# Redesigning an antibody Fv against a CsbD family protein

The target is a CsbD family protein from Actinomycetota: MGFLDRLLGRGKKTAGEMTGDSSMKSEGMHQEQQGMAEDRAETAEGMAQAEREKAAEHQAERDS

The starting Fv, with its heavy chain (HC) and light chain (LC) each numbered sequentially: VH: QVQLVQSGAEVKKPGSSVKVSCKASGYTESLKLINWVRQAPGQGLEWIGQIIIKDGITNYNAKFQGRVTITVDKSTTTAYMELSSLRSEDTAVYFCAGLARLSSGAIGVYWGQGTTVTVSS VL: DIQMTQSPSSLSASVGDRVTITCKASQDIDDELAWYQQKPGKAPKFLIYYASNLYWGVPDRFSGSGSGTDFTLTISSLQPEDFATYFCQQLLDLPFTFGQGTKLEIK

This is the structural model for those sequences.
């Protein structure tokens, strides 16, 4: 989830920079930042997931 | 799940243009981003550019700026990459790659089968 | 452009071996690195994103590590189907450049 938001935001930010569209750049930066925040939560889950991949998938964001 | 099927091989003369298609089928509403990548014979991979499907926003590798146009036709769920002013060094296999948000929240990465473009005089 | 340098360019290994492939970025890319597997005549396959996160369906014998400029792909117990060329790609800044590839030959 956060990976795709990071890439989409990065692409939009870059396009906004190249065209001088400050609204698009700002929207892209926000989406990129959102993806980074989601990835921090996923990284904690990813470390736990490395031990569980042989069994079942648990794709739940953790409160913390 | 998504399948990406690309157009057939092309043989082109220097100075001409090529337009490669990448038709998506299956759960195509999950696709958010299309990248184009090429691979010259015996060489590594080279990123050409991308299109953000929702907004039609494109970014290109500066190496190809001015010669490449990436588009999407949403009515046919087909992406296109057009490369103009072809040179012999543009001989390569061209791939499309789609990034999707699956219903589970996971990322899906799907590749077209590749399109061989040969530029020769 | 951010340059990505892989080493070695090629290697041979036996089934069951532990194999390590490295990728070095010309500048700090944090964790913004992906790994791909490509077999002759086929499209690449996505293996790892954010340096260490396994893509779904990828066998757990594959792992990635590193951050900043130095990254490693490891196959803990090499299988016959792992014969391929492996590429890293940075995803921090456009253009999203690839390493030159590492060809893994299995004896």
């Amino acid at each position: 989830m956060g990976f795709l938001d990071r890439l989409l935001g990065r692409g939009k930010k870059t396009a906004g920079e190249m065209t001088g569209d400050s609204s698009m750049k700002s929207e892209g930066m926000h989406q990129e930042q959102q993806g980074m925040a989601e990835d921090r939560a996923e990284t904690a889950e990813g470390m736990a997931q490395a031990e569980r991949e042989k069994a079942a998938e648990h794709q739940a964001e953790r409160d913390s | 799940q998504v399948q990406l099927v690309q157009s057939g091989a092309e043989v082109k003369k220097p100075g001409s243009s090529v337009k490669v298609s990448c038709k998506a089928s299956g759960y195509t509403e999950s696709l958010k981003l299309i990248n184009w990548v090429r691979q010259a014979p015996g060489q590594g991979l080279e990123w050409i550019g991308q299109i953000i499907i929702k907004d039609g926003i494109t970014n290109y590798n500066a190496k190809f700026q001015g010669r490449v146009t990436i588009t999407v036709d949403k009515s046919t769920t087909t992406a296109y990459m057009e490369l103009s002013s072809l040179r012999s060094e543009d001989t390569a296999v061209y791939f499309c790659a789609g990034l999707a948000r699956l219903s589970s929240g996971a990322i899906g990465v799907y590749w077209g089968q590749g399109t061989t473009v040969t530029v020769s005089s | 452009d951010i340059q990505m340098t892989q080493s070695p360019s090629s290697l041979s290994a036996s089934v069951g071996d532990r194999v390590t492939i490295t990728c070095k970025a010309s500048q700090d890319i944090d964790d913004e690195l992906a790994w791909y597997q490509q077999k002759p005549g086929k499209a690449p396959k996505f293996l790892i994103y954010y340096a260490s996160n396994l893509y779904w369906g990828v066998p757990d014998r594959f792992s990635g590590s590193g951050s900043g400029t130095d990254f490693t792909l490891t196959i803990s117990s090499l299988q016959p189907e792992d014969f391929a060329t492996y590429f890293c790609q940075q995803l921090l800044d456009l253009p999203f450049t690839f390493g030159q590839g590492t060809k893994l030959e299995i004896k």

Every structure and every verdict on binding here comes from computation rather than measurement.

## Mutant 1

Checked in silico, methionine in place of LC Leu54 looks like a wash. Neither side chain makes a lasting target contact from this spot in CDR-L2, so the starting design remains the reference.

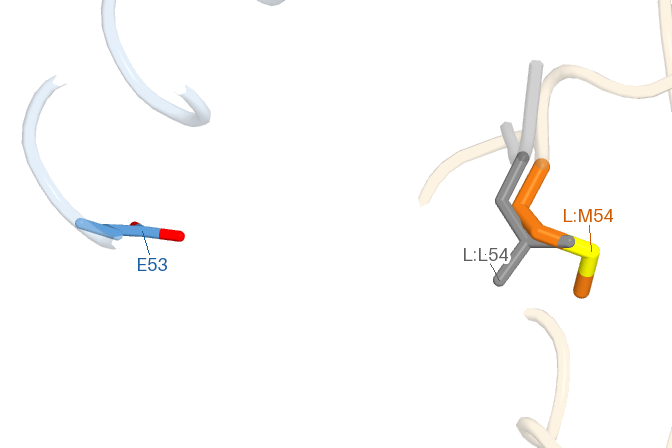
Methionine (orange) in place of LC Leu54 (gray), with target Glu53 (blue). Each close-up shows one of several predicted models, with close polar atoms joined by dashes; the discussion ignores those that don't recur across predictions.

## Mutant 2

Next is aspartate in place of LC Glu32, and the result is predicted to bind about as tightly as the reference. The shorter CDR-L1 side chain keeps the salt bridges to target Arg6 and Arg10 but no longer lies against Arg6. Target Arg10 loses its contact with LC Phe96 and its hydrogen bond to the LC Leu92 backbone, while LC Leu91 picks up target Leu7. Glutamate stays.

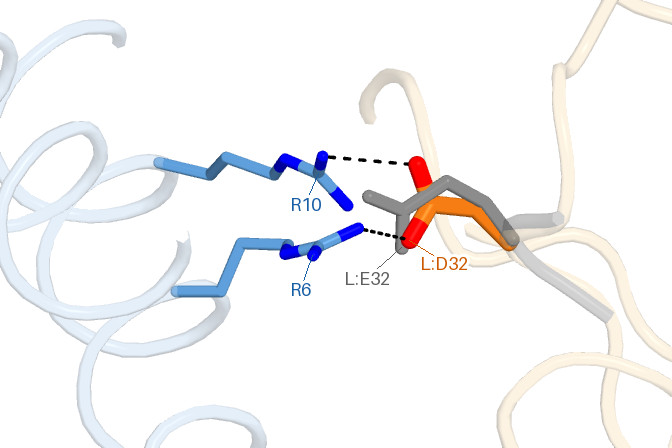
Aspartate in place of LC Glu32, with target Arg6 and Arg10.

## Mutant 3

For predicted binding, asparagine in place of HC Gly105 is neutral. This CDR-H3 glycine only grazes target Met1, and asparagine adds an equally faint touch on target Glu42. The swap is not kept.

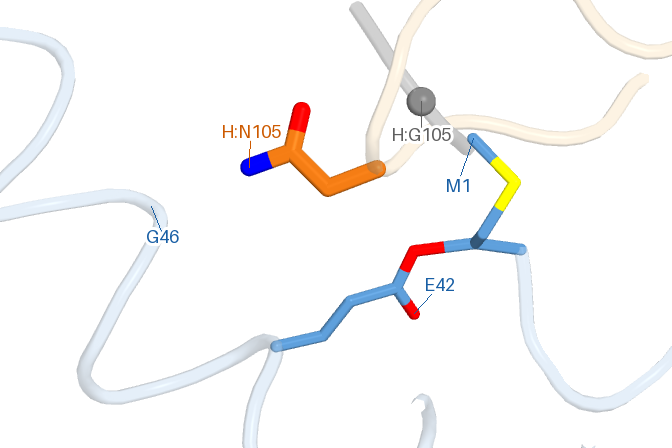
Asparagine in place of HC Gly105, the old binder overlaid on the new pose, with target Met1, Glu42 and Gly46.

## Mutant 4

With leucine in place of LC Tyr50, computed affinity increases. The CDR-L2 tyrosine rests against target Phe3, Arg6 and Asp39 and hydrogen-bonds to the last two. Leucine keeps only the packing against Phe3 and Arg6. Those hydrogen bonds are apparently dispensable, and a smaller nonpolar side chain may fit better beside the target's phenyl ring. This mutant becomes the reference.

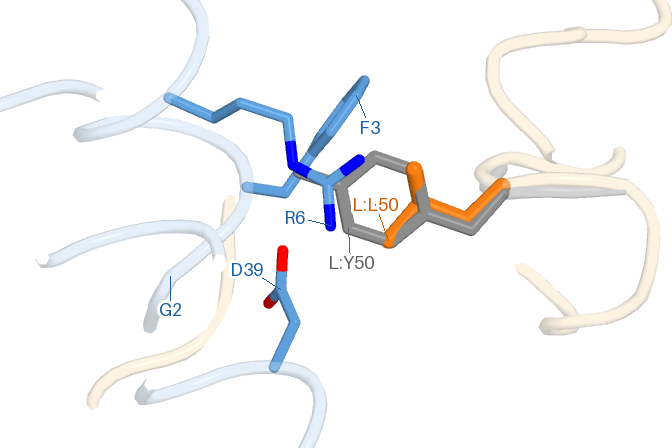
Leucine in place of LC Tyr50, with target Gly2, Phe3, Arg6 and Asp39.

## Mutant 5

With leucine in place of HC Thr58, modelled binding stays level. Either residue merely brushes target Ala15 from CDR-H2. HC Leu33 loses its contact with target Leu8 at no evident cost, and the reference stands.

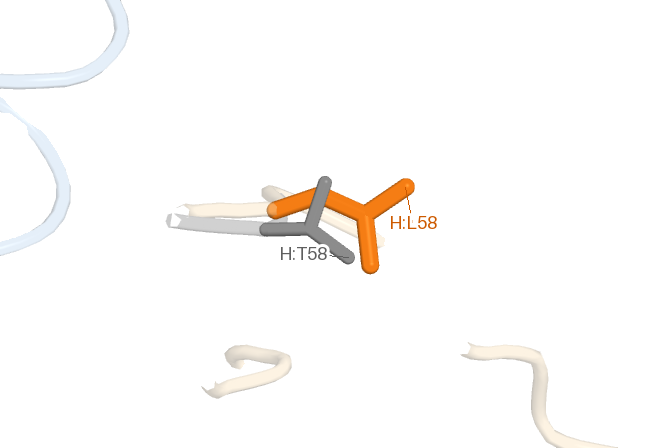
Leucine in place of HC Thr58, with no target residue near enough to draw.

## Mutant 6

Given arginine in place of HC Ala100 and valine in place of LC Tyr49, the Fv is predicted to grip the target less well. In CDR-H3, the alanine hardly reaches target Leu4, whereas arginine forms a salt bridge with target Glu57. Valine, in the LC framework, meets target Phe3 as tyrosine does.

However, LC Phe46 loses target Phe3, and HC Ile107 loses target Met1. The lost packing may outweigh the new charge pair, though neither swap can be blamed alone. Both are dropped.

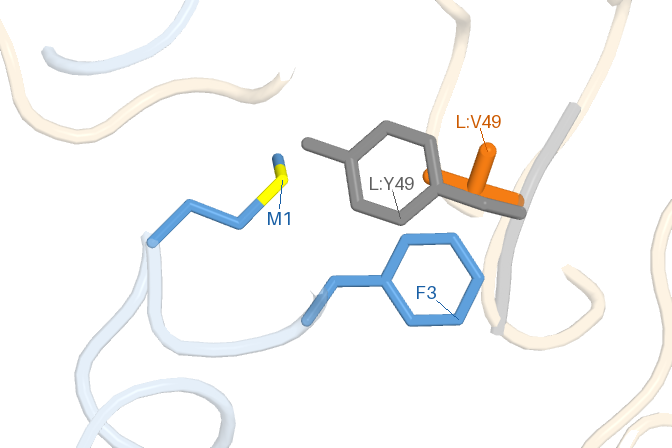
Valine in place of LC Tyr49, the old binder overlaid on the new pose, with target Met1 and Phe3.

## Mutant 7

Checked in silico, methionine in place of LC Tyr49 together with lysine in place of LC Leu94 looks like a large downgrade. Each position keeps its partner: target Phe3 for LC 49, and target Thr14 for LC 94 in CDR-L3. Target Arg10 loses its contacts with LC Leu92 and Phe96, but mutant 2 tolerates the same losses, so they hardly explain the drop. A lysine near that arginine could be repulsive, although the paired swaps leave this untested. Neither is kept.

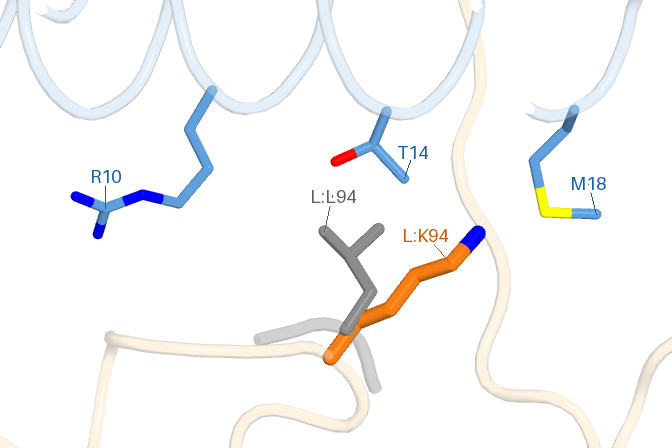
Lysine in place of LC Leu94, with target Arg10, Thr14 and Met18.

## Mutant 8

Here the swaps are phenylalanine in place of HC Leu102 and isoleucine in place of LC Leu50, and the result is a looser predicted binder than the reference. HC 102, in CDR-H3, goes from no stable contact to skimming target Lys54 and Glu57. Isoleucine retains target Phe3 and Arg6 and adds Asp39.

The pose also shifts. HC Gly105 gains a backbone-to-backbone hydrogen bond with target Met1, LC Trp56 meets target Glu51, and HC Arg101 comes away from target Leu4. The new contacts may belong to a poorer overall fit, with either swap responsible. The reference is unchanged.

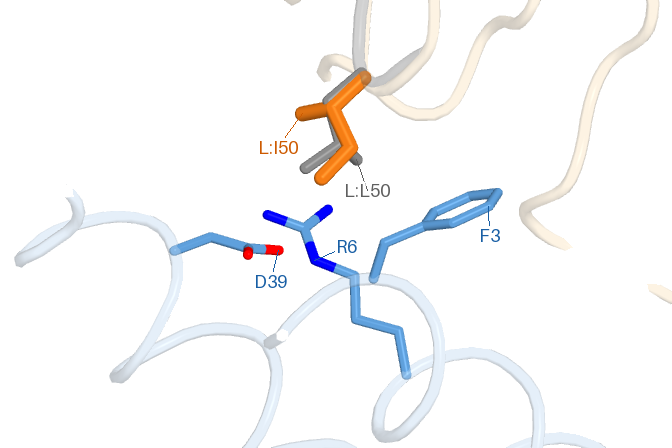
Isoleucine in place of LC Leu50, the old binder overlaid on the new pose, with target Phe3, Arg6 and Asp39.

## Mutant 9

For predicted binding, asparagine in place of LC Glu32 is beneficial. Hydrogen bonds replace the salt bridges to target Arg6 and Arg10, and the packing against Arg6 goes. LC Phe96 switches from target Arg10 to Leu7, LC Leu92 loses its backbone hydrogen bond to target Arg10, and HC Ile107 loses target Met1.

Shortening alone is an unlikely explanation, since the similarly sized aspartate makes no difference in mutant 2. Perhaps a neutral amide satisfies both arginines while costing less to strip of water than a carboxylate. This becomes the reference.

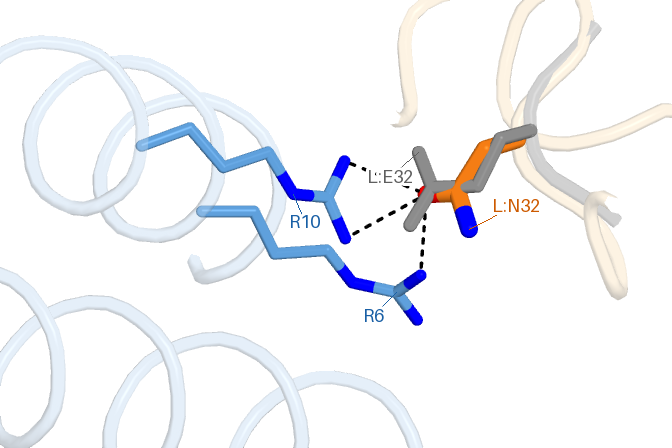
Asparagine in place of LC Glu32, with target Arg6 and Arg10.

## Mutant 10

With methionine in place of HC Asn59 and phenylalanine in place of HC Leu99, computed affinity decreases sharply. The CDR-H2 asparagine hydrogen-bonds to the target backbone at Gly11 and Ala15 and leans on Thr14. Methionine touches target Gly11 and Thr14 but cannot replace those bonds.

In CDR-H3, phenylalanine trades target Leu4 for Phe3 and Leu7. Target Leu7 also gains HC Leu33 and loses LC Phe96, while HC Ile107 regains target Met1. The missing hydrogen bonds and the rearranged packing are both plausible causes, and both swaps are discarded.

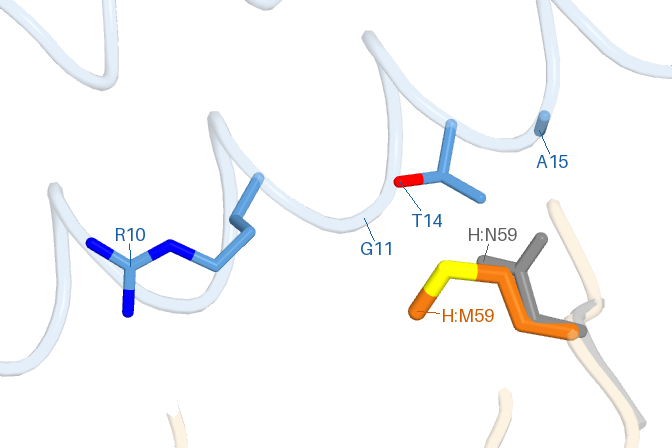
Methionine in place of HC Asn59, with target Arg10, Gly11, Thr14 and Ala15.

## Mutant 11

With asparagine in place of HC Arg101, modelled binding holds steady. The CDR-H3 arginine lies against target Met1 and Leu4 and forms a salt bridge with Asp5. Asparagine keeps only target Met1, which HC Ile107 now touches too. The salt bridge seems to offer little net benefit, but arginine stays.

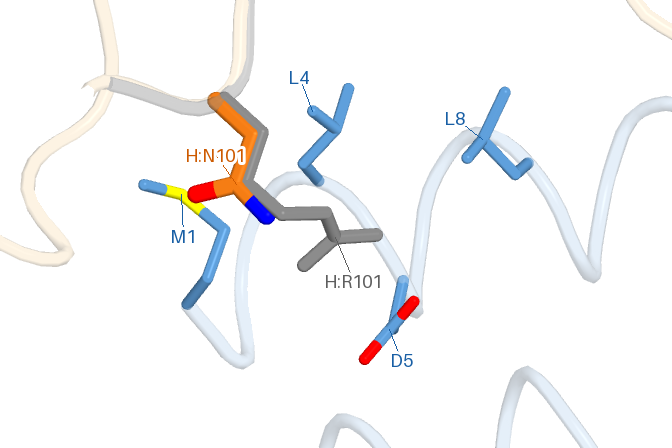
Asparagine in place of HC Arg101, with target Met1, Leu4, Asp5 and Leu8.

## Mutant 12

Given phenylalanine in place of LC Leu94, the Fv is expected to grip the target about the same. The ring keeps leucine's contacts with target Arg10 and Thr14 and adds Gly11, while HC Ile52 loses target Lys12. There appears to be room for a larger hydrophobic residue but no reward, so leucine remains.

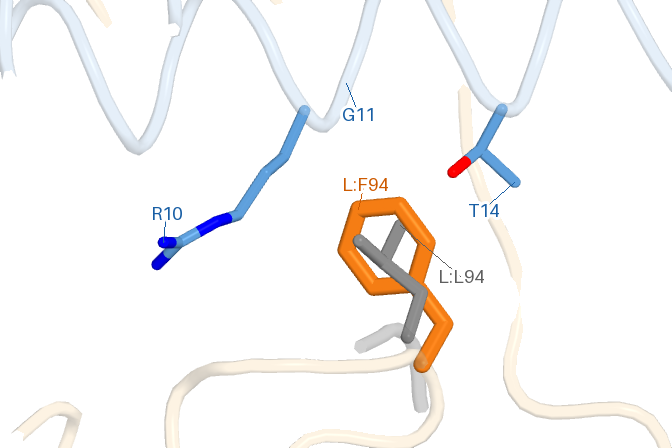
Phenylalanine in place of LC Leu94, with target Arg10, Gly11 and Thr14.

## Mutant 13

Checked in silico, tryptophan in place of HC Asp55 looks like a downgrade. A salt bridge from CDR-H2 to target Lys12 gives way to simple packing, and LC Phe96 loses target Leu7. The bulky indole is probably a poorer partner for that lysine than a small acid. The swap is dropped.

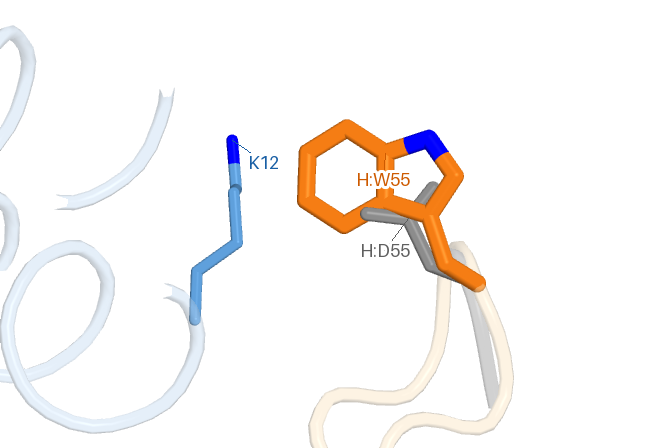
Tryptophan in place of HC Asp55, with target Lys12.

## Mutant 14

This time the swaps are aspartate in place of HC Gly56 and lysine in place of LC Tyr49, and the result is a tighter predicted binder than the reference. HC 56, in CDR-H2, has no persistent target contact before or after, and lysine sits against target Phe3 as tyrosine does. The contacts do not explain the gain, and neither swap can take sole credit. Both enter the reference.

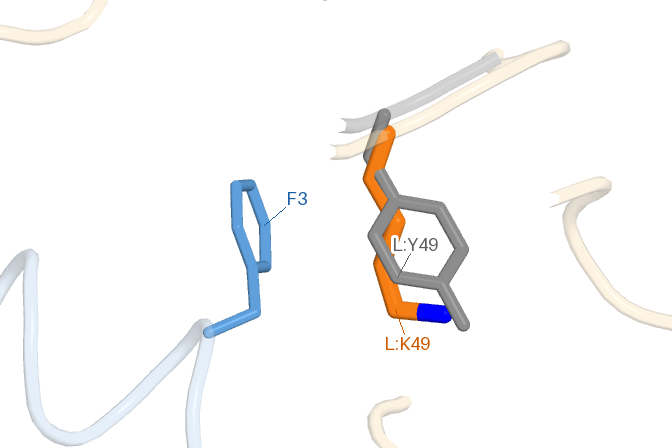
Lysine in place of LC Tyr49, with target Phe3.

## Mutant 15

For predicted binding, serine in place of HC Thr58 is neutral. Removing the methyl group costs only a glancing contact with target Ala15. As with leucine here, the side chain seems to matter little, and threonine stays.

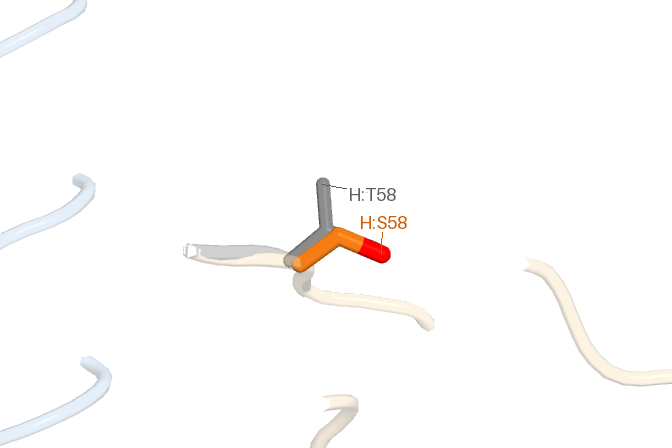
Serine in place of HC Thr58, with no target residue near enough to draw.

## Mutant 16

With serine in place of LC Asp31, computed affinity decreases. The CDR-L1 aspartate forms a salt bridge with target Arg6, whereas serine finds no lasting partner. This charge pair appears to contribute, and the reference keeps it.

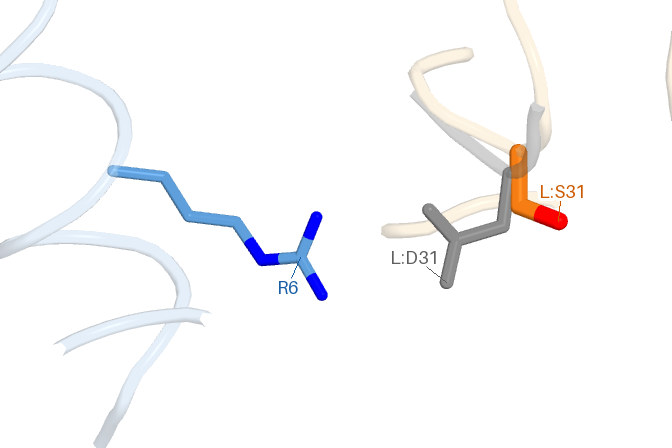
Serine in place of LC Asp31, with target Arg6.

## The final design

The best design overall is mutant 14: VH: QVQLVQSGAEVKKPGSSVKVSCKASGYTESLKLINWVRQAPGQGLEWIGQIIIKDDITNYNAKFQGRVTITVDKSTTTAYMELSSLRSEDTAVYFCAGLARLSSGAIGVYWGQGTTVTVSS VL: DIQMTQSPSSLSASVGDRVTITCKASQDIDDNLAWYQQKPGKAPKFLIKLASNLYWGVPDRFSGSGSGTDFTLTISSLQPEDFATYFCQQLLDLPFTFGQGTKLEIK

It carries LC Asn32, LC Lys49, LC Leu50 and HC Asp56. It is predicted to bind far better than the starting Fv, with moderate confidence in the modelled interface.

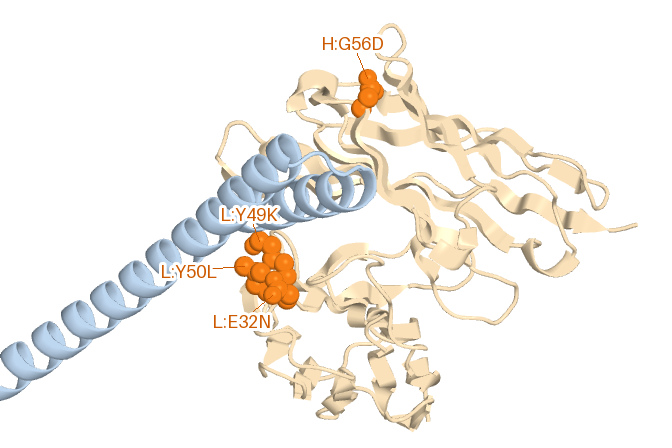
The final complex, with the target pale blue, the binder pale orange and the side chains that differ from the start as orange spheres.

## What this target wants

The predictions favor nonpolar packing around the target's helical Phe3, Leu4, Leu7 and Leu8. LC Phe46, Lys49, Leu50 and Leu91 surround target Phe3 along with HC Ile107. LC Leu91 and Phe96 meet target Leu7, while HC Lys32, Leu33, Ile52, Leu99 and Arg101 between them cover target Leu4 and Leu8. At LC 50, leucine is preferred to tyrosine. Lysine at LC 49 is supported only in company with HC Asp56.

Opposite target Arg6 and Arg10, the models favor an acid at LC 31, a neutral amide at LC 32, and leucine or phenylalanine at LC 94. They also favor keeping HC Asn59, which hydrogen-bonds to the target backbone. Aspartate is preferred to tryptophan at HC 55, although in the final model it lies near the like-charged target Glu27 and no longer pairs with Lys12.

The predictions argue against serine at LC 31 and against the paired swaps of mutants 6, 7, 8 and 10, especially LC Met49 with Lys94 and HC Met59 with Phe99. Single swaps at the fringe, at LC 54, HC 58 and HC 105, bring no predicted gain.